Designing a small binder for mouse DnaJ C7

A tryptophan stands out from one helix of this site on mouse DnaJ heat shock protein family (Hsp40) member C7. The binder is an 81-residue helical miniprotein. All structures and outcomes here are computed, and none has been checked by experiment.

Target: MAATAECDVVMAATEPELLEDEDAKREAESFKEQGNAYYAKKDYNEAYNYYTKAIDMCPNNASYYGNRAATLMMLGRFREALGDAQQSVRLDDSFVRGHLREGKCHLSLGNAMAACRSFQRALELDHKNAQAQQEIGFQVWKCTSLDSAGLACVRPSSQ

Starting binder: MSEEEKEELVEEIVEKQREKLKENGEDSEETIEKHRELARKIVKRLADFPVALIILVAELALDNGGESIEEAEEFFMSASQ

Predicted structure:
């Protein structure tokens, strides 16, 4: 009978996922809630800082990247926001809000066809979501109303 | 998209809208024709977009934006702010 205290019990060759223990998850959620509070007060720089702290604690949570993307969009930092939105959908491809944020970032950067692909994916995931449908419709319509906002979507050929 | 394809898409949109209007008793030929003209303008404006998005925008406009392109513009712009 070999006791489990024997040195022969070899730990796994790869590092276990200790970074996602219950204490880390709780602290990350606390940082997210603080980010939400700052976001609600329109203090987007502080919201960004707290969502970043949540990501540092739990780097595999798609919603933290989604929240930071939304914050960066409010700050007008659309290229950074796109990176975070893309990471959120890489981590969870079924995250409808992640695809919506990616599409909006693409529109803000003038990438109309990439935005359409993101929006189509969001609709495929939840075509019963009336709020998402309305948001997509609004964004597509605004894209066709090119103006000084810098959106380079579909334009009439002559101006 | 060819002019024939655009008109086919317009007719698909209008047929679906006719069913909604009939449910509410508002399917007069005048109303249907106004919706058809709006759908034509929307399909022309969005001709380079994937068909699913064109249909989505057209349905939103016909359901909420009234019967003219100006009313649709007002709906979409007011909702986005």
């Amino acid at each position: 009978m070999a006791a489990t205290a024997e040195c022969d019990v070899v730990m796994a060759a790869t590092e276990p996922e200790l970074l996602e223990d219950e204490d880390a998850k709780r602290e990350a959620e606390s940082f997210k809630e603080q980010g939400n509070a700052y976001y609600a007060k329109k203090d987007y720089n502080e919201a960004y800082n707290y969502y970043t702290k949540a990501i540092d604690m739990c780097p595999n949570n798609a919603s933290y990247y989604g929240n930071r993307a939304a914050t960066l969009m409010m700050l007008g930092r659309f290229r950074e926001a796109l990176g975070d939105a893309q990471q959120s959908v890489r981590l969870d491809d079924s995250f409808v809000r992640g695809h919506l944020r990616e599409g909006k970032c693409h529109l803000s950067l003038g990438n109309a066809m990439a935005a359409c692909r993101s929006f189509q994916r969001a609709l495929e995931l939840d075509h019963k979501n009336a709020q998402a449908q309305q948001e997509i419709g609004f964004q597509v319509w605004k894209c066709t109303s090119l103006d000084s906002a810098g959106l380079a979507c579909v334009r009439p050929s002559s101006q | 998209m060819s002019e024939e394809e655009k008109e086919e898409l317009v007719e698909e949109i209008v047929e679906k809208q006719r069913e909604k209007l009939k449910e509410n008793g508002e399917d007069s030929e005048e109303t249907i024709e106004k919706h058809r003209e709006l759908a034509r303008k929307i399909v022309k404006r969005l001709a380079d977009f994937p068909v699913a998005l064109i249909i989505l925008v057209a349905e939103l406009a016909l359901d909420n934006g009234g019967e003219s392109i100006e009313e649709a513009e007002e709906f979409f712009m007011s909702a986005s702010q």

That tryptophan is W141. Residues numbered above 100 below are the target's, and the rest are the binder's. The binder meets the site with helix 2 (positions 42 to 46), a loop (48 to 50), helix 3 (52 to 64), helix 4 (69 to 77) and its tail. Each round alters the current lead, initially the starting binder, and is judged against it.

Round 1. Does a variant with D to S at position 48, F to W at 49 and P to A at 50 bind less well? In this loop, D48 grazes M113, F49 rests on V140 and T144, and P50 meets C116. Result: Yes, far less well, by prediction. No reliable bound structure emerges. A bulkier ring and the loss of proline's rigidity may unsettle the loop.

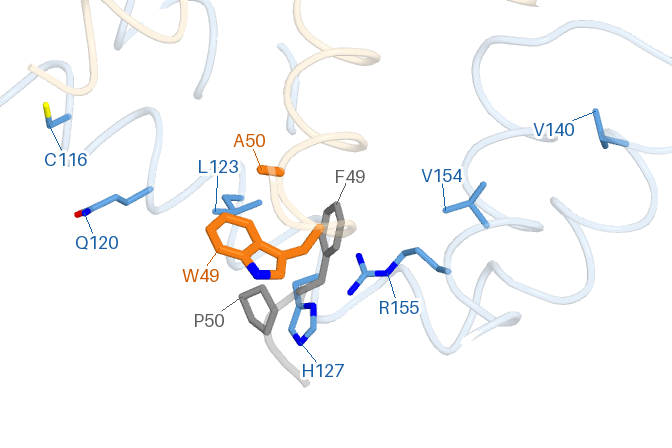
F to W at 49 and P to A at 50 near C116 and V140, with old side chains gray, new ones orange and target residues blue. In every panel, a dashed line is a polar contact in that particular model; a bond that most other predictions lack is treated as absent in the text.

Round 2. What do R to K at position 45, L to F at 46, P to N at 50 and E to D at 73 do to affinity? R45 lies against W141 and hydrogen-bonds to T144 and S145, L46 touches T144, P50 touches C116, and E73 hydrogen-bonds to W141. Result: They lower predicted affinity sharply, leaving placement uncertain. Lysine keeps the charge but lacks arginine's flat, multi-donor tip, one possible cause.

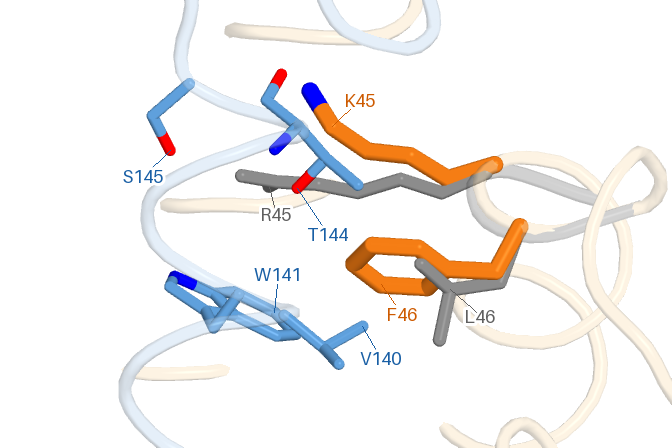
R to K at 45 and L to F at 46, overlaid on the earlier pose beside W141, T144 and S145.

Round 3. Might you tell me whether A to P at position 52, E to D at 73, F to Y at 75 and A to S at 79 weaken binding? A52 has no stable contact, E73 bonds to W141, and F75 and A79 lean on F138. Result: Not weaker; predicted stronger, in fact, and this becomes the current lead. P52 reaches C116, D73 keeps the W141 bond, and Y75 and S79 settle against Q134. Their hydroxyls plausibly suit that polar neighborhood, though the credit cannot be divided.

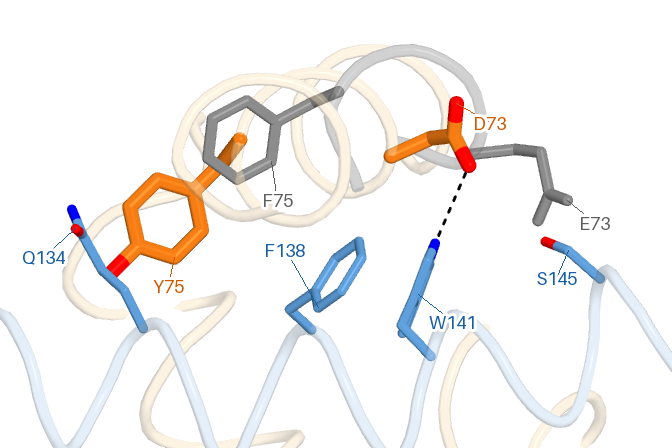
E to D at 73 and F to Y at 75, with Q134, F138 and W141.

Round 4. Do R to Q at position 45, F to L at 49 and F to W at 76 reduce affinity? R45 holds W141, T144 and S145, F49 covers V140 and T144, and F76 lies over G137 and W141. Result: Yes, predicted affinity falls steeply, with no dependable pose. Glycine, lacking a side chain, leaves a shallow space that may fit phenylalanine better than tryptophan.

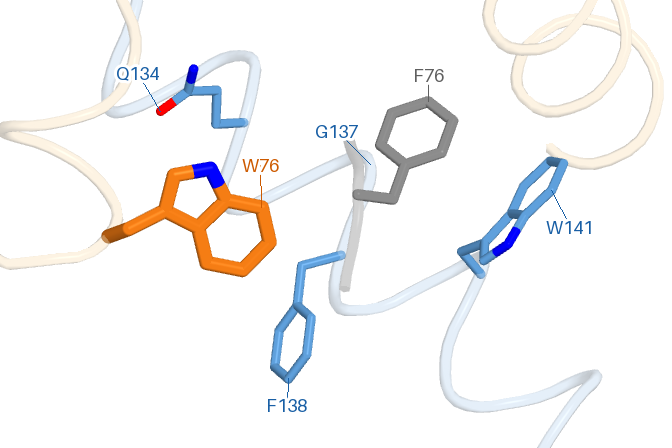
F to W at 76, superimposed on the earlier pose near G137 and W141.

Round 5. Does a variant with L to I at position 60, G to I at 66 and M to S at 77 bind less well? L60 touches Q133, G66 sits in a loop without steady target contact, and M77 meets F138 and W141. Result: No, it is predicted to bind better, and takes the lead. I60 adds I136, I66 stays off the target, and S77 only brushes F138. Elsewhere, R45 bonds to W141's backbone, L46 reaches W141, and N64 bonds to Q133. Snugger seating of helices 2 and 3 may explain the gain.

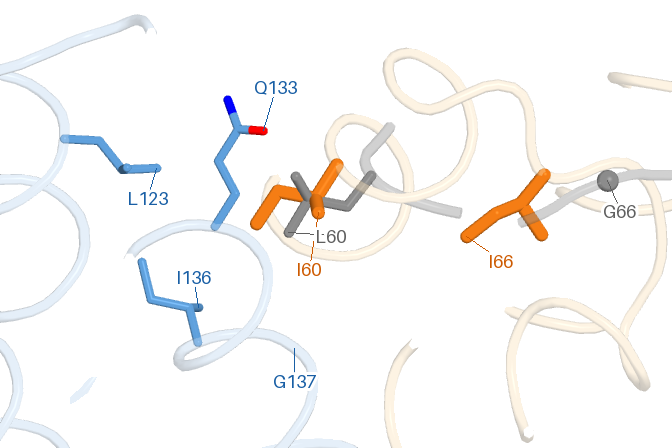
L to I at 60 and G to I at 66, with Q133 and I136.

Round 6. What do V to A at position 57, I to V at 60, I to A at 69 and F to K at 76 do to affinity? V57, I69 and F76 surround W141, while I60 meets Q133 and I136. Result: Predicted affinity drops greatly, and no credible complex forms. Shrinking these hydrophobic side chains and adding a charge probably dismantles the tryptophan's pocket.

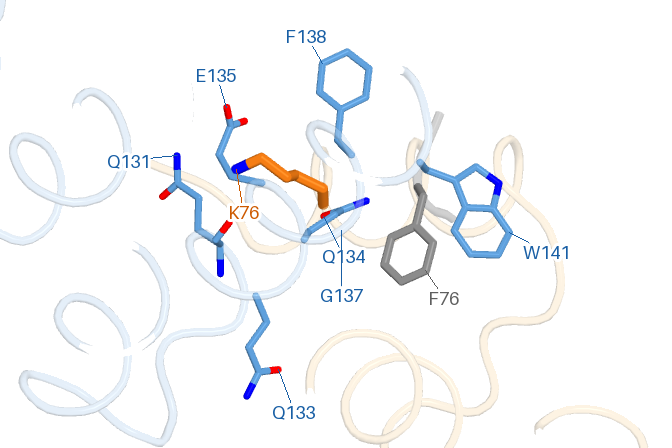
F to K at 76, placed on the earlier pose by G137, F138 and W141.

Round 7. Could you say whether P to M at position 52, N to S at 64, S to Q at 79 and S to M at 80 weaken binding? P52 skims C116 and Q120, N64 bonds to Q133, S79 touches Q134 and F138 and bonds to E135, and S80 is free. Result: Yes, the modelled binder is much weaker. It shifts, with M52 on L123 and E124, Q79 touching only F138, and M80 still free. The Q133 and E135 bonds vanish, and I42 and R45 loosen their hold on W141, probably outweighing the new packing.

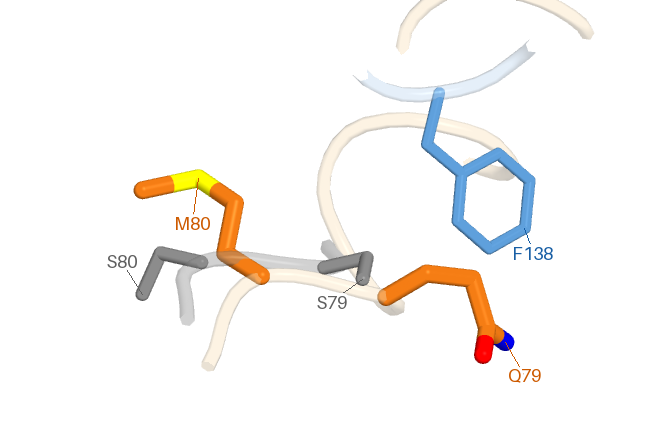
S to Q at 79 and S to M at 80 near F138, with the old binder laid onto the new pose.

Round 8. Do I to S at position 42, F to E at 76 and S to R at 80 reduce affinity? I42 and F76 both touch W141, F76 also covers G137, and S80 has no lasting partner. Result: Yes, computed affinity decreases heavily, and the pose is unresolved. Serine and glutamate are likely poor replacements for nonpolar cover around an indole ring.

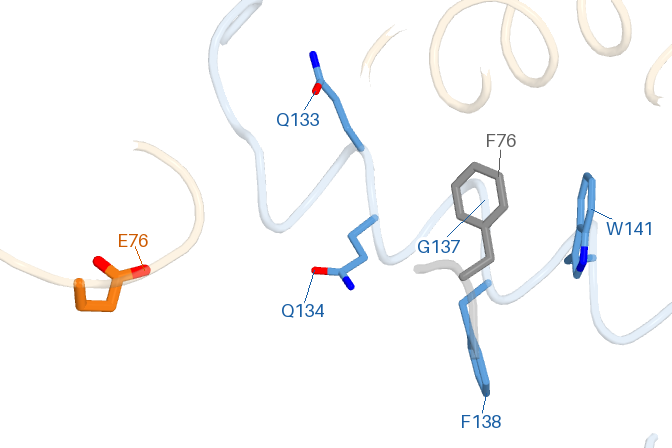
F to E at 76, overlaid on the earlier pose near G137 and W141.

Round 9. Does a variant with D to K at position 48, L to Y at 53 and S to D at 79 bind less well? D48 has no steady contact, L53 sits on C116 and V140, and S79 bonds to E135. Result: Yes, far less well in the prediction. K48 forms a salt bridge with D147 and Y53 adds a bond to Q120, but the binder moves, I42 leaves W141, and R45 loses its bond to that backbone. D79 merely grazes Q134, perhaps repelled by E135.

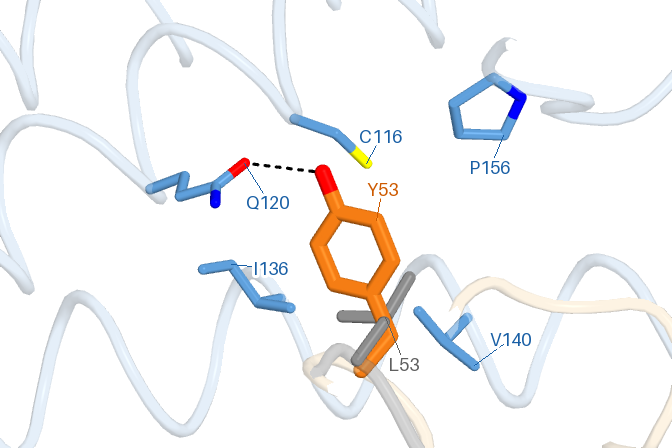
L to Y at 53 among C116, Q120 and V140, with the old binder laid onto the new pose.

Round 10. What do L to F at position 56, I to P at 60, D to N at 73 and Q to S at 81 do to affinity? L56 touches L123, I60 meets Q133 and I136, D73 bonds to W141, and Q81's backbone bonds to K104. Result: They greatly lower expected affinity. F56 spreads across F119, Q120, L123 and I136, and N73 keeps its bond, but P60 loses I136 and S81 detaches. Helix 2 loses contacts with W141, possibly because proline distorts neighboring helix 3.

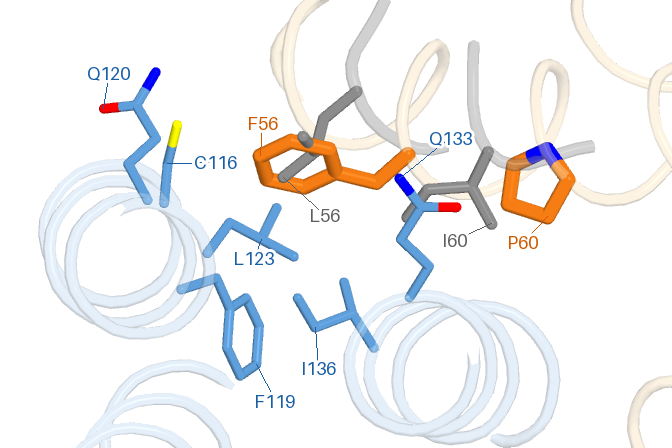
L to F at 56 and I to P at 60, with F119, L123, Q133 and I136.

Round 11. I wonder whether L to M at position 56, D to N at 63 and S to K at 80 weaken binding? L56 rests on L123, while D63 and S80 have no regular target contact. Result: Not weaker but stronger, as modelled, so this is the current lead. M56 spans F119, Q120 and L123, suggesting that a flexible chain fits this patch. N63 and K80 remain unengaged, though their added net positive charge could contribute.

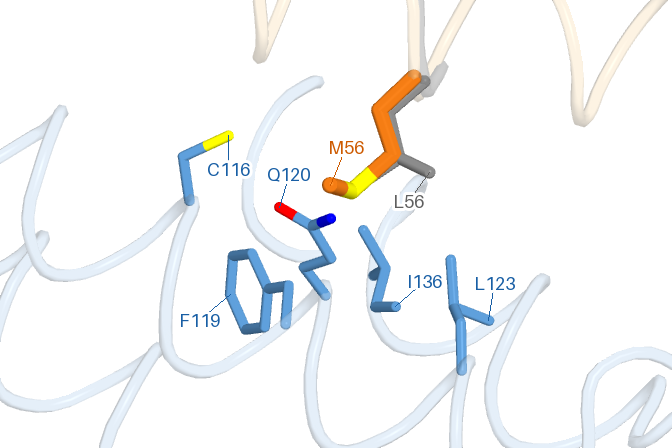
L to M at 56 beside F119, Q120 and L123.

Round 12. Do F to V at position 49, P to L at 50 and I to D at 60 reduce affinity? F49 covers V140, T144 and P156, P50 meets A112 and M113, and I60 touches Q133 and I136. Result: Yes, predicted affinity plunges, with no trustworthy pose. Valine offers less surface, and aspartate would put a charge against hydrophobic I136; either could hurt.

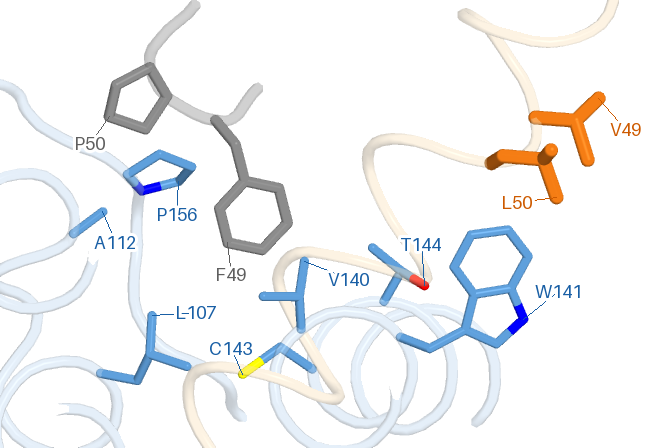
F to V at 49 and P to L at 50, set on the earlier pose near A112, V140 and T144.

Round 13. Does a variant with R to W at position 45, D to E at 48, F to L at 76 and S to G at 79 bind less well? R45 bonds to W141 and T144, D48 brushes P156, F76 covers G137 and W141, and S79 bonds to E135. Result: Yes, much less well by computation, without a settled placement. Losing both the arginine and serine hydrogen bonds may remove anchors on opposite sides.

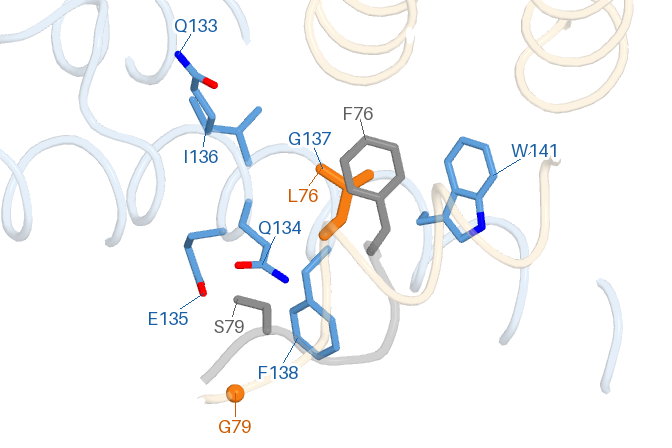
F to L at 76 and S to G at 79, overlaid on the earlier pose near E135, G137 and W141.

Round 14. What do M to F at position 56, I to A at 69 and Y to V at 75 do to affinity? M56 spans F119, Q120 and L123, I69 touches W141, and Y75 lies on Q134, bonding through its backbone. Result: Predicted affinity is far lower, and no convincing complex appears. A69 and V75 probably leave gaps, while rigid F56 may adapt less readily than methionine.

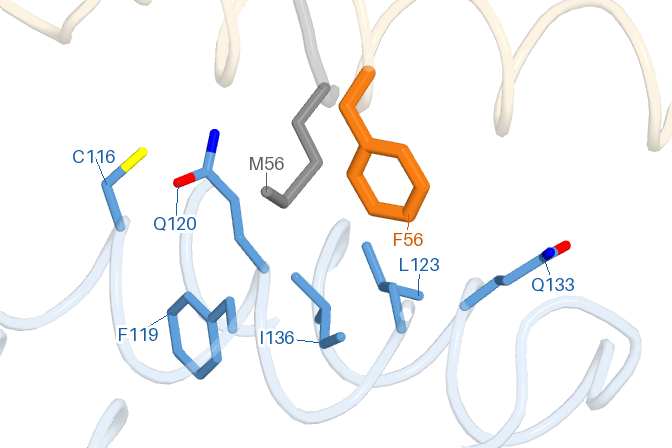
M to F at 56, superimposed on the earlier pose by F119, Q120 and L123.

Round 15. Might you tell me whether F to P at position 49, Y to F at 75 and F to L at 76 weaken binding? F49 covers V140, T144 and P156, Y75 meets Q134, and F76 meets G137 and W141. Result: Yes, a far weaker binder is predicted. F75 and L76 keep their partners, but P49 retains only T144. R45 trades its W141 and T144 bonds for one to L146's backbone, suggesting that the altered loop displaces helix 2.

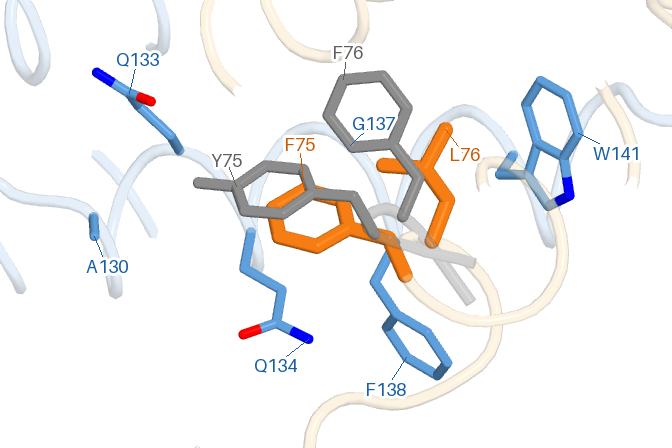
F to L at 76 and Y to F at 75, with Q134, G137 and W141.

Round 16. Do L to K at position 53, I to V at 69 and Q to D at 81 reduce affinity? L53 sits on C116 and V140, I69 on W141, and Q81 on E135. Result: Yes, modelled affinity decreases greatly, and the docking is uncertain. Lysine may bury a charge in a nonpolar patch, while aspartate could repel E135.

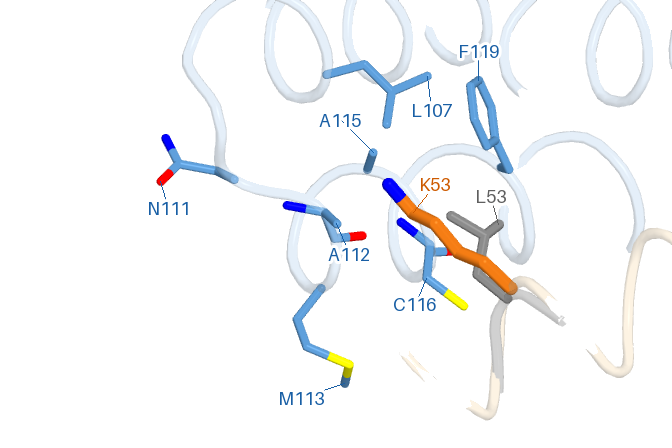
L to K at 53, placed on the earlier pose near A112, C116 and F119.

Round 17. Does a variant with F to E at position 49, L to F at 53 and Y to F at 75 bind less well? F49 covers V140, T144 and P156, L53 meets C116 and V140, and Y75 meets Q134. Result: Yes, far less well, as predicted. F53 reaches further, to L107, A112, A115 and F119, and F75 keeps Q134. However, E49 holds only T144 and the tail releases E135, losses that the extra packing apparently cannot offset.

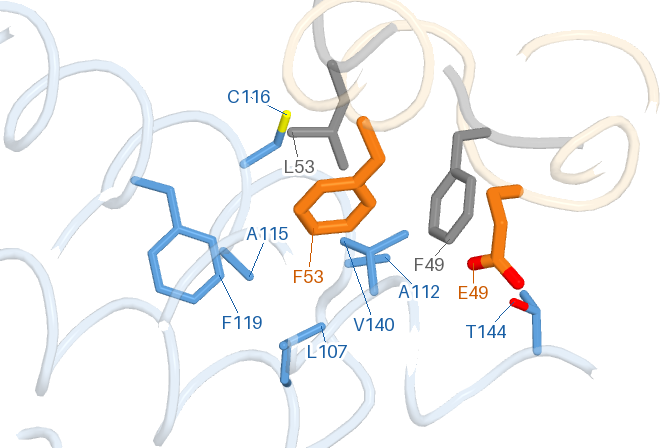
L to F at 53 and F to E at 49, with C116, F119, V140 and T144.

The best design is the round 11 lead, which carries the substitutions of rounds 3, 5 and 11 and is predicted to bind far better than the start.

Final binder: MSEEEKEELVEEIVEKQREKLKENGEDSEETIEKHRELARKIVKRLADFPVPLIIMVAEIALNNGIESIEEADEYFSSSKQ

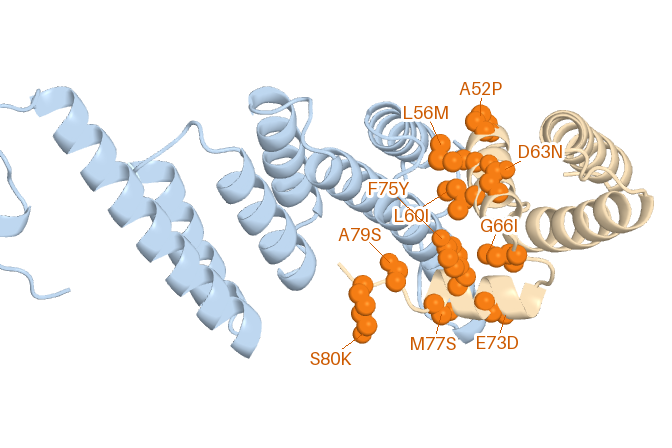
The final complex, target pale blue and binder pale orange, with side chains that differ from the start as orange spheres.

What does this target want? The predictions favor enclosing W141 with hydrophobic I42, L46, V57, I69, A72 and F76, with hydrogen bonds from R45 and D73 at the rim. They favor phenylalanine at 49 over V140 and T144, proline at 50, leucine at 53, flexible methionine at 56 and isoleucine at 60 against I136. Along the polar edge from Q133 to E135, they favor N64, Y75 and a small serine at 79.

They disfavor charges at the nonpolar positions, smaller side chains around W141, rings at 53 or 56, and every tested replacement of R45, F49, P50 or F76. Since substitutions always come in groups, these preferences are inferences, but new contacts elsewhere never make up for a loosened predicted hold on W141.